# Side-chain changes in a nanobody against a GreA/GreB C-terminal domain protein

Target, a transcription elongation factor GreA/GreB C-terminal domain-containing protein from Mycobacteriaceae: MSSTNTIDARDELILEGQAVPGAWVTVSFNGDPDDTDVFHLVLPADAKALGDTCSVECPLGKALVAAHIGETRRYVTESGRSMAITVLAVDRVNPKETAGR

Starting binder, a nanobody (VHH): QVQLVESGGGMVQPGGSLRLSCAASGFDIGVRYMSWVRRAPGKGPEWVSVISPFSGGTSYADSVEGRFTISRDNAKNTLYLQMNSLKPEDTALYYCARGSGGDPFRYNYWGQGTQVTVSS

Computed backbone of the complex, before any changes:
């Protein structure tokens, strides 16, 4: 019925530091604290052609779903490389909008 | 170790075409913003094109839109730039660049570049 109820439940999980659809997830790659990026984790229906939208169905998104801050997950890239990703932050809003220029 | 290696540059006449390649290693090209940036003689860097992580949406500088096409092959971890209808003002050293911190216009890794020269 209401998307508000869905958003509210996900907001609570995000505030607890869990990477669920709707969250902006900051990660580091292969244990390198200087090799970071931020993704908007989304359901496939919400994926956009331009932007940082990471579907829960793609290999990286599948690996991130339900991870907590501090957790390290692994996925295999399309080129066959195994990558480690560590969740550094989980935010309700885009942290790049608040980080300034 | 992150590495970007450009190739495919050369000399062509106006109206010609070239396809540039950028072989990436040490990271997953499919989940990072990747850009082509060029530096013409005596000028600073000029952004040419970007491809978004995941879905692969693209954007182009006005000066090249309709003539250049950015693409990637995630299975080969390789970025491409197809350049058609080349003009003398496209003469430049072309770099492949990786976006930093999710910002497509802040680059933390660059290749050595590949020279494109367009002259009659």
């Amino acid at each position: 019925m209401s998307s508000t109820n869905t958003i509210d439940a996900r907001d609570e999980l995000i505030l607890e530091g869990q990477a669920v659809p709707g969250a902006w997830v900051t990660v580091s790659f292969n244990g390198d604290p200087d090799d970071t990026d931020v993704f908007h984790l989304v359901l496939p229906a919400d994926a956009k052609a331009l932007g940082d939208t990471c579907s829960v169905e793609c290999p990286l998104g599948k690996a991130l779903v339900a991870a907590h801050i501090g957790e390290t997950r692994r996925y295999v890239t399309e080129s066959g490389r195994s990558m480690a990703i560590t969740v550094l932050a989980v935010d309700r809003v885009n942290p790049k909008e608040t980080a300034g220029r | 170790q992150v590495q970007l290696v450009e190739s495919g540059g050369g000399m062509v006449q106006p109206g010609g075409s070239l396809r540039l390649s950028c072989a990436a290693s040490g990271f997953d090209i499919g989940v990072r913003y990747m850009s082509w940036v060029r530096r013409a003689p005596g000028k600073g860097p000029e952004w040419v094109s970007v491809i978004s992580p995941f879905s692969g949406g693209t954007s182009y500088a006005d000066s090249v839109e309709g003539r250049f096409t950015i693409s990637r092959d995630n299975a080969k971890n390789t970025l491409y730039l197809q350049m058609n209808s080349l003009k003398p003002e496209d003469t430049a050293l072309y770099y492949c660049a990786r976006g930093s911190g999710g910002d497509p216009f802040r680059y933390n890794y660059w290749g050595q570049g590949t020279q494109v020269t367009v002259s009659s």

Residues are numbered sequentially along each chain, not by an antibody scheme. The target site includes a hydrophobic patch formed by strand residues Phe29 and Phe39, helix residue Leu60 and loop residues Cys54 and Cys58. Around it lie an acidic stretch from Asp32 to Asp37, a loop carrying Gly51 and Asp52, and a strand bearing Tyr75 and Thr77. The binder meets this surface mainly through its three variable loops, CDR1 to CDR3.

Nothing here is measured in a laboratory: both the structures and the effect of each change are a model's predictions. Each trial modifies the working design, the highest-ranked sequence up to that point.

## 1. Val31 to Phe

Changing binder Val31 to Phe in CDR1 ranks far lower than the starting design. Valine rests against target Phe29 and Leu60, whereas the variant has no reliably predicted placement. Both side chains are hydrophobic, so the likely difficulty is fitting an aromatic ring into a space that suits valine.

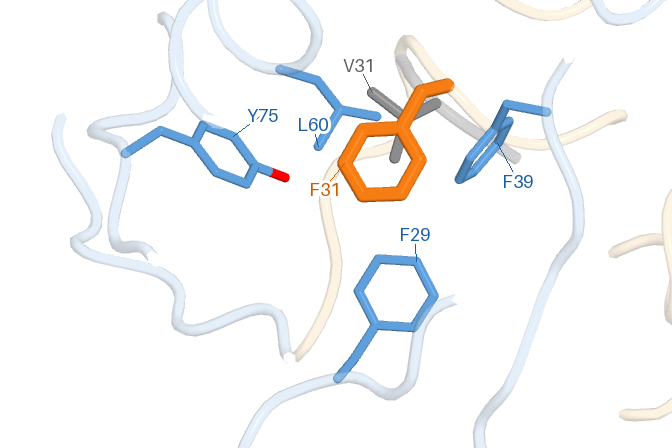
Val31 to Phe, with the old side chain in gray, the new one in orange, and target Phe29, Phe39, Leu60 and Tyr75 in blue. Throughout, dashed lines are the polar contacts of just the one model drawn; the discussion ignores those that don't recur across predictions.

## 2. Phe54 to Gln and Gly56 to Tyr

Two CDR2 changes, Phe54 to Gln and Gly56 to Tyr, are together computed to be strongly unfavorable. Binder Phe54 lies among target Phe39, Asp52, Thr53, Cys54, Cys58 and Leu60, while binder Gly56 only grazes target Ala49. The model cannot place the variant with confidence. Losing the ring, adding bulk at the glycine, or both could be responsible.

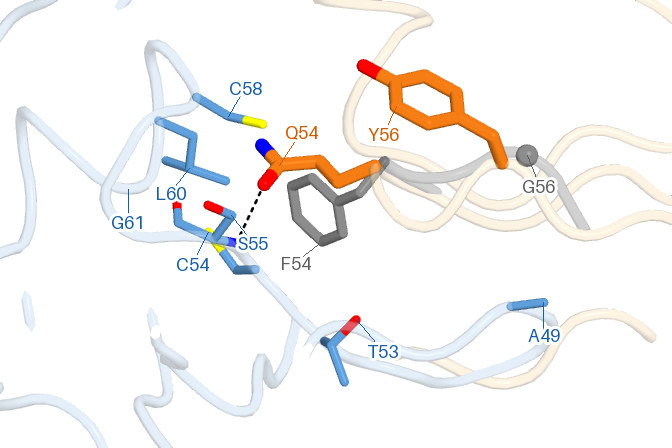
Phe54 to Gln and Gly56 to Tyr, with target residues including Ala49, Cys54 and Leu60.

## 3. Gly30 to Ala

With Gly30 changed to Ala in CDR1, the binder ranks about the same, and the change is not kept. Glycine has no consistent partner, and the added methyl group just brushes target Glu78, apparently too lightly to matter.

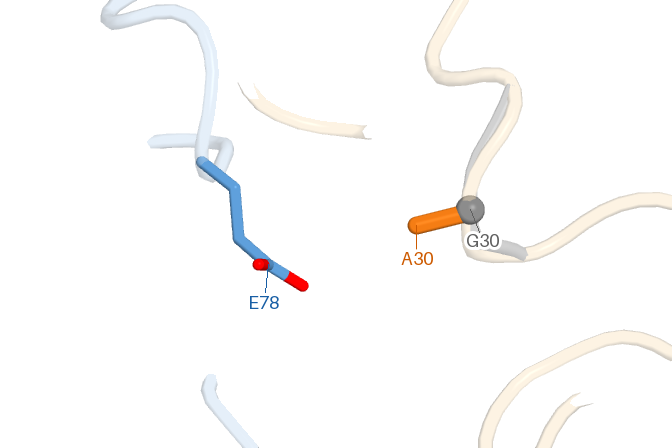
Gly30 to Ala, with target Glu78.

## 4. Gly26 to Ile and Phe54 to Ser

Combining Gly26 to Ile in CDR1 with Phe54 to Ser in CDR2 makes the design much less likely to bind, by the model. Binder Gly26 originally skims target Asn30 and Arg81, and the variant yields no dependable complex. A small, polar serine probably cannot cover the hydrophobic patch as phenylalanine does, although the isoleucine may also contribute.

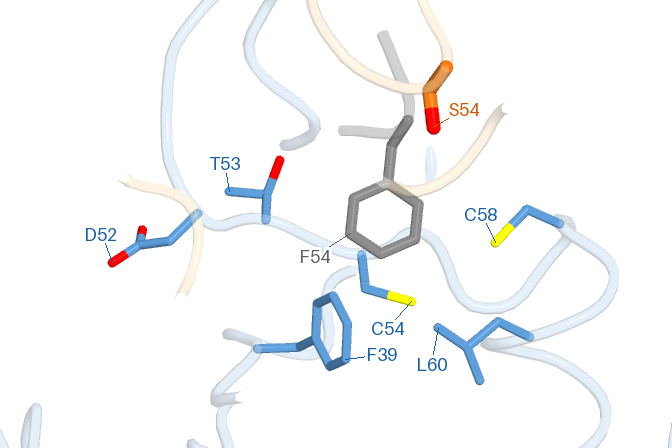
Phe54 to Ser, with target residues including Phe39, Cys54, Cys58 and Leu60.

## 5. Arg106 to Lys

Arg106 to Lys in CDR3 is computed to be neutral, so the working design retains arginine. Neither side chain makes lasting contact with the target, and both carry a positive charge.

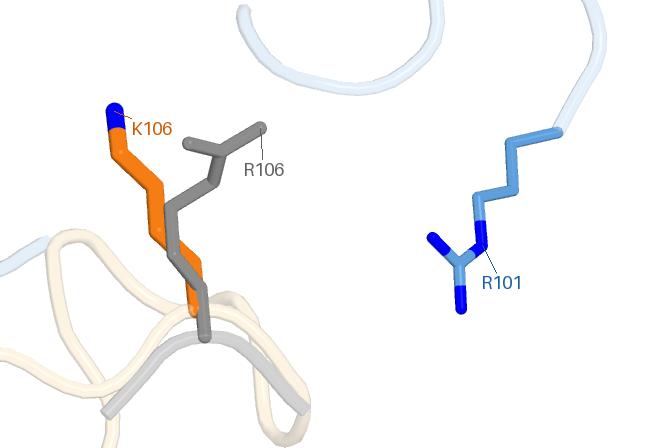
Arg106 to Lys, with target Arg101.

## 6. Arg32 to Leu

The CDR1 change Arg32 to Leu ranks far lower. Arginine forms salt bridges with target Asp35 and Asp37, hydrogen-bonds to the backbone of target Thr36 and leans on target Phe29. Leucine offers hydrocarbon surface but neither charge nor side-chain hydrogen bonds, which plausibly explains why the model finds no convincing arrangement for it.

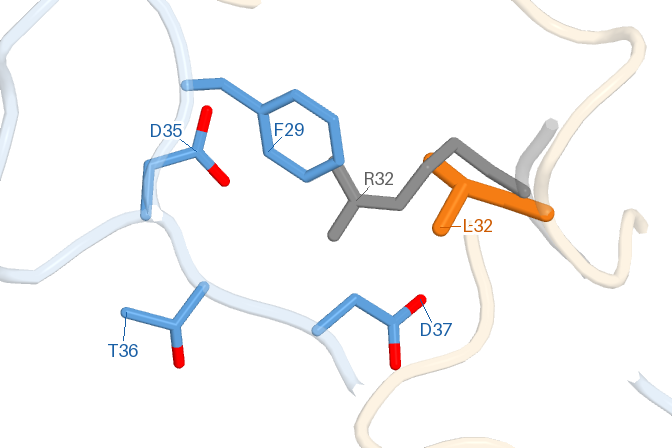
Arg32 to Leu, with target Phe29, Asp35, Thr36 and Asp37.

## 7. Gly26 to Tyr

Gly26 to Tyr in CDR1 ranks higher and enters the working design. Where glycine has only glancing contact with target Asn30 and Arg81, tyrosine settles against that arginine. Aromatic rings pair well with arginine's long chain and flat charged tip, and this added surface may account for the gain.

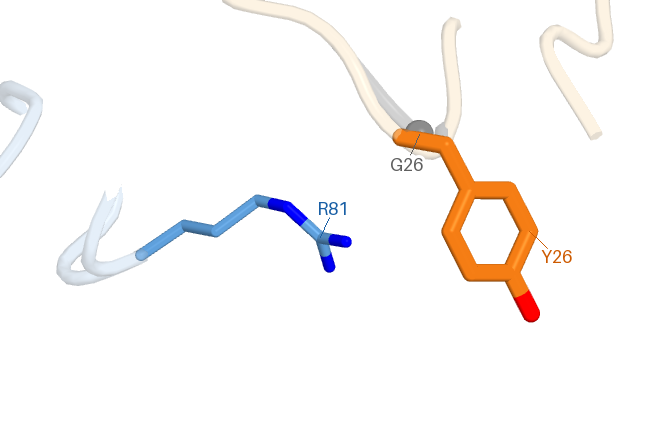
Gly26 to Tyr, with target Arg81.

## 8. Phe27 to Val and Ser52 to Arg

Phe27 to Val in CDR1 and Ser52 to Arg in CDR2 are jointly computed to be favorable, and both are carried forward. Binder position 27 only grazes target Met83, before and after. Binder Ser52 contacts target Leu50 and hydrogen-bonds to the backbone of target Gly51, whereas the arginine lies against target Asp52, a partner of opposite charge.

Nearby contacts also shift. Binder Ser55 gains hydrogen bonds to the backbone of target Gly51, and binder Val31 trades target Phe29 for Phe39. Binder Tyr33 and Pro53 lose contact with target Gly51 and Asp52, respectively. The gain cannot be assigned to either change alone.

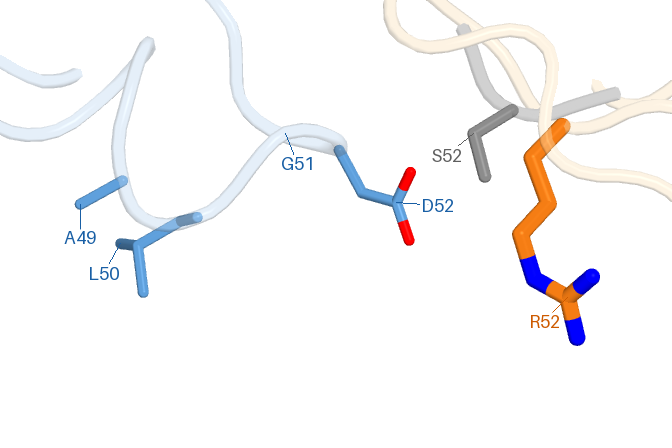
Ser52 to Arg, with target Ala49, Leu50, Gly51 and Asp52.

## 9. Asp28 to Tyr

By the model, changing Asp28 to Tyr in CDR1 leaves the design far less likely to bind. Aspartate hydrogen-bonds to target Tyr75 and sits against both that residue and target Thr77. The variant's position on the target is uncertain, suggesting that a large ring cannot stand in for the short carboxylate.

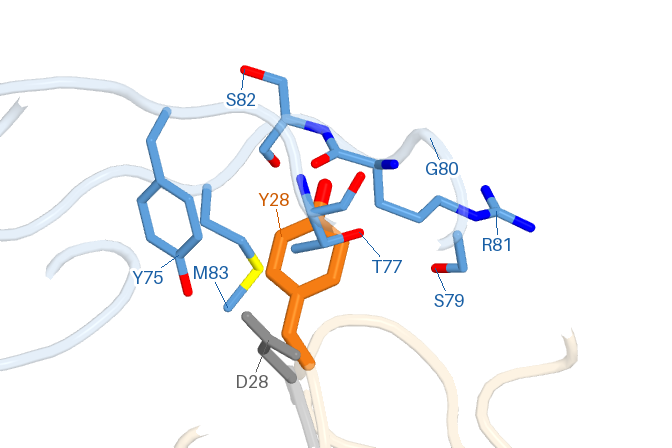
Asp28 to Tyr, overlaid on the earlier design's pose, with target residues including Tyr75, Thr77 and Arg81.

## 10. Arg32 to Ile

Arg32 to Ile in CDR1 is computed to be highly unfavorable. As with leucine, no trustworthy complex emerges. A branched hydrocarbon cannot reproduce arginine's salt bridges to target Asp35 and Asp37, so hydrophobic contact alone appears insufficient here.

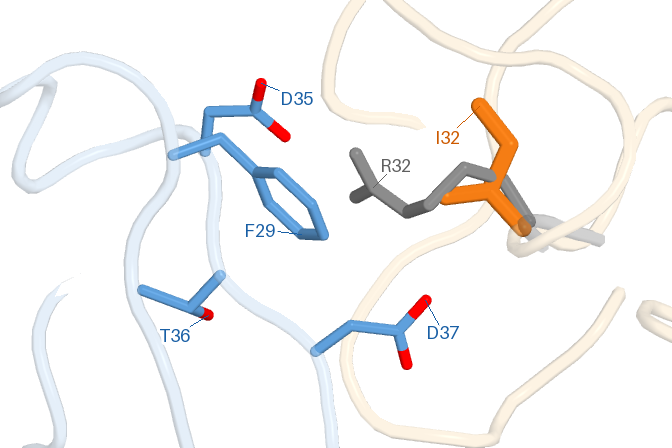
Arg32 to Ile, overlaid on the earlier design's pose, with target Phe29, Asp35, Thr36 and Asp37.

## 11. Asp28 to Arg

The binder ranks far lower with Asp28 changed to Arg in CDR1. The compact hydrogen-bond acceptor beside target Tyr75 and Thr77 becomes a long, positive donor, and the model settles on no clear placement. Taken with the tyrosine result, this suggests a need for small size, negative charge or both.

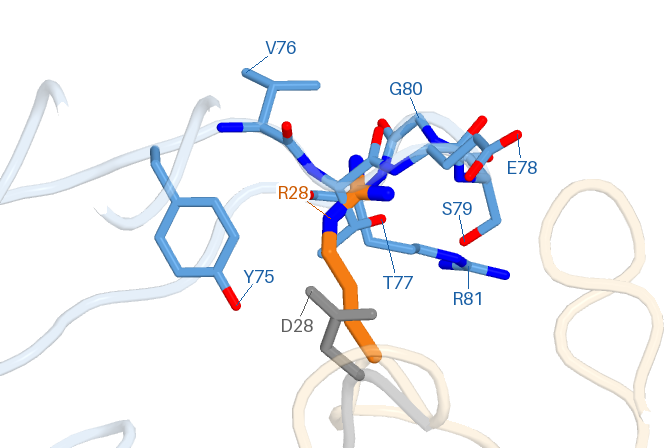
Asp28 to Arg, overlaid on the earlier design's pose, with target residues including Tyr75, Thr77 and Glu78.

## 12. Arg32 to Glu

Changing Arg32 to Glu in CDR1 makes binding much less likely, by the model. The binder adopts a different pose, in which glutamate forms a salt bridge with target Arg81. Repulsion from arginine's former partners, target Asp35 and Asp37, is a plausible cause. Like leucine and isoleucine, glutamate also removes the positive charge that pairs with them.

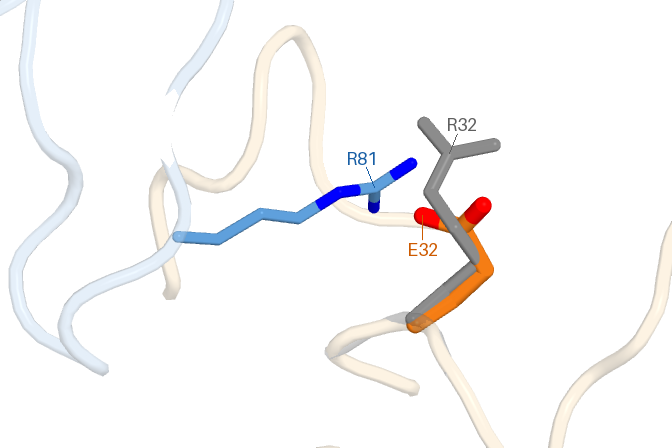
Arg32 to Glu, with the earlier binder overlaid on the new pose and target Arg81 drawn.

## 13. Arg98 to Lys

Arg98 to Lys in CDR3 ranks higher and joins the working design. Arginine both presses against target Asp35 and forms a salt bridge with it, while lysine keeps only the salt bridge. The slimmer side chain may fit more easily, but the contacts do not explain the gain.

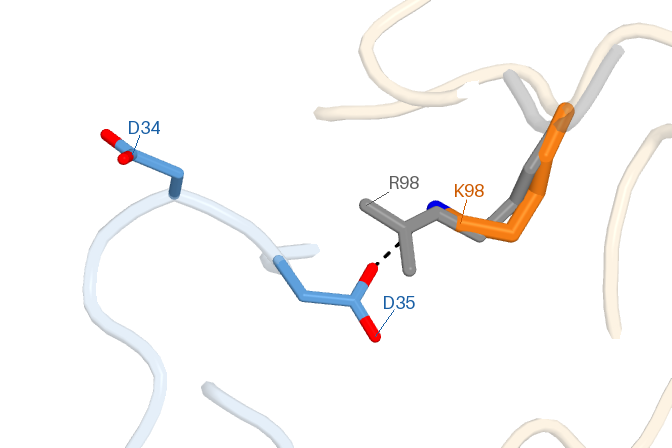
Arg98 to Lys, with target Asp34 and Asp35.

## 14. Asp28 to Glu and Tyr109 to Phe

Together, Asp28 to Glu in CDR1 and Tyr109 to Phe in CDR3 are computed to be unfavorable. Glutamate preserves the hydrogen bond to target Tyr75 and the contact with target Thr77, but no longer rests against the tyrosine. Phenylalanine contacts target Asp34 as well as Asp35 but, lacking a hydroxyl, loses the hydrogen bond to target Asp32.

Elsewhere, binder Phe54 parts from target Leu60, and binder framework residue Asn74 from target Glu78. Binder Tyr26 regains a contact with target Arg81 that has lapsed in the working design. Either change could underlie the decline.

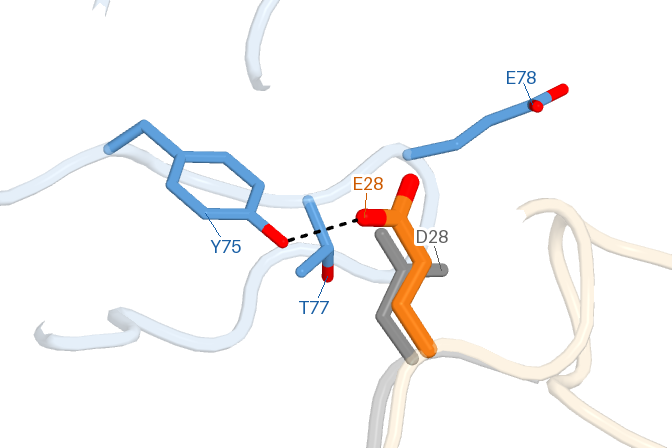
Asp28 to Glu, with target Tyr75, Thr77 and Glu78.

## 15. Gly99 to Tyr

In CDR3, Gly99 to Tyr ranks far lower. Glycine lightly touches target Asp37, whereas tyrosine finds no stable partner, and the backbone of binder Gly102 loses its hydrogen bond to that aspartate. Glycine permits tight turns and close approaches, so the bulky replacement may distort the loop.

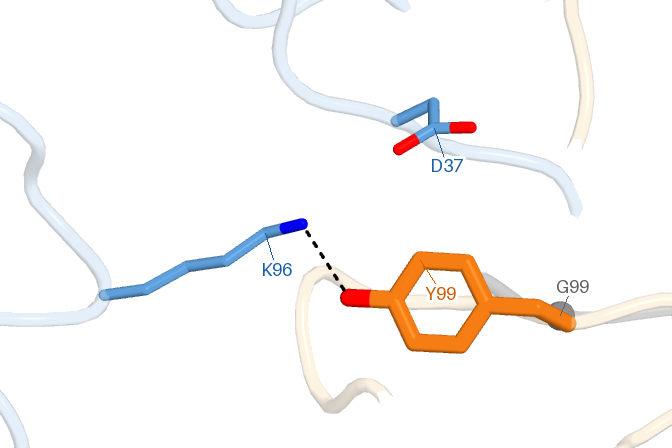
Gly99 to Tyr, with target Asp37 and Lys96.

## 16. Gly30 to Ala

Gly30 to Ala in CDR1, now made in the updated working design, again leaves the ranking essentially unchanged and is not adopted. As before, alanine adds only a marginal contact with target Glu78.

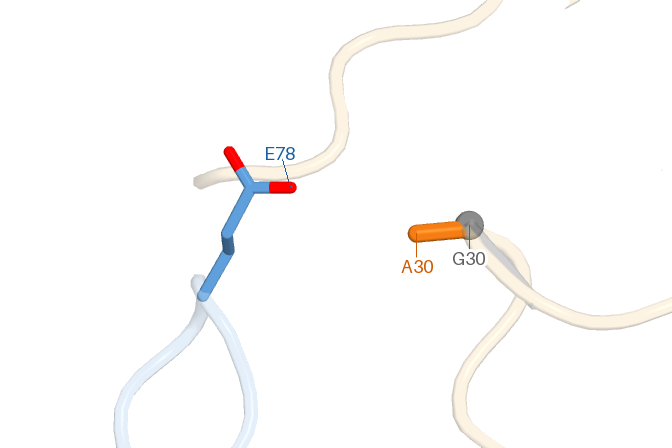
Gly30 to Ala, with target Glu78.

## 17. Val31 to Ile and Tyr109 to Met

With Val31 to Ile in CDR1 and Tyr109 to Met in CDR3, the design is less likely to bind, by the model. Isoleucine keeps valine's contacts with target Phe39 and Leu60 and adds target Phe29. Methionine gives up both the hydrogen bond to target Asp32 and the contact with target Asp35. That loss may outweigh the extra packing, but neither change is tested alone.

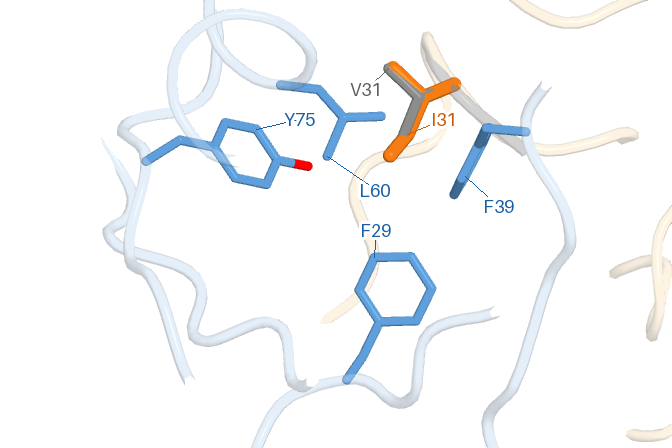
Val31 to Ile, with target Phe29, Phe39, Leu60 and Tyr75.

## 18. Phe54 to Tyr

Phe54 to Tyr in CDR2 is computed to be strongly unfavorable. The ring still meets target Phe39, Thr53 and Cys54, but exchanges target Leu60 for Asp52, and binder Val31 loses contact with target Phe39. The only chemical difference is a hydroxyl, whose size or polarity probably displaces the ring within the hydrophobic patch.

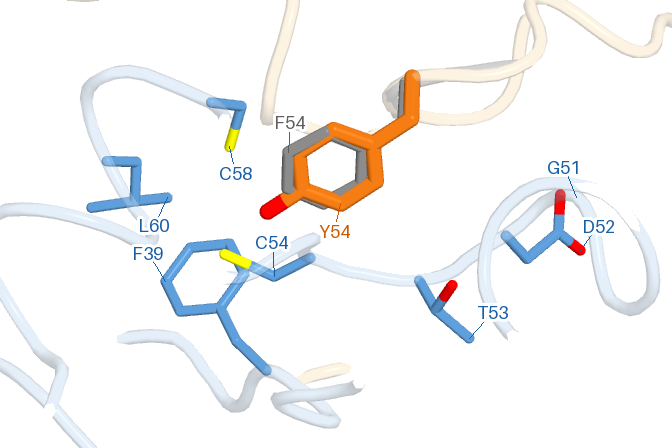
Phe54 to Tyr, with target residues including Phe39, Asp52, Cys54 and Leu60.

## The final design

The best design overall comes from trial 13 and ranks far higher than the start, with a confidently predicted interface. It carries Gly26 to Tyr, Phe27 to Val, Ser52 to Arg and Arg98 to Lys.

Final sequence: QVQLVESGGGMVQPGGSLRLSCAASYVDIGVRYMSWVRRAPGKGPEWVSVIRPFSGGTSYADSVEGRFTISRDNAKNTLYLQMNSLKPEDTALYYCAKGSGGDPFRYNYWGQGTQVTVSS

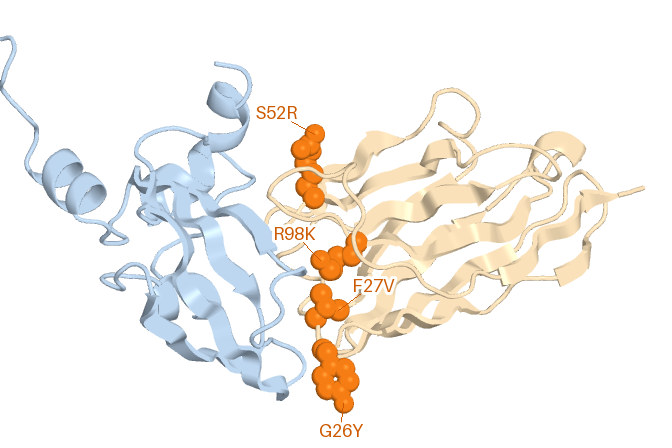
The final complex, with the target in pale blue, the binder in pale orange and side chains that differ from the start as orange spheres.

## What this target wants from a binder

The predictions favor closely fitting nonpolar side chains at binder positions 31 and 54, where valine and phenylalanine share target Phe39 and Leu60. At the acidic stretch they favor positive charge: binder Arg32 bridges target Asp35 and Asp37, and binder Lys98 also pairs with Asp35. Binder Tyr109 adds a hydrogen bond to target Asp32, though its own contribution is not isolated, and the backbones of binder Gly101 and Gly102 bond to target Thr36 and Asp37.

Beside target Tyr75, the model prefers the short, acidic Asp28 of the binder. Binder Arg52, favorable in combination with Val27, forms a salt bridge with target Asp52 in the final complex. Tyrosine is preferred to glycine at binder position 26, although its contact with target Arg81 does not persist.

On the binder, the predictions argue against hydrophobic or acidic replacements for Arg32, large side chains at positions 28 and 99, an aromatic ring at 31, and polar groups at 54, even a single added hydroxyl. Conservative changes at positions 30 and 106 make little predicted difference.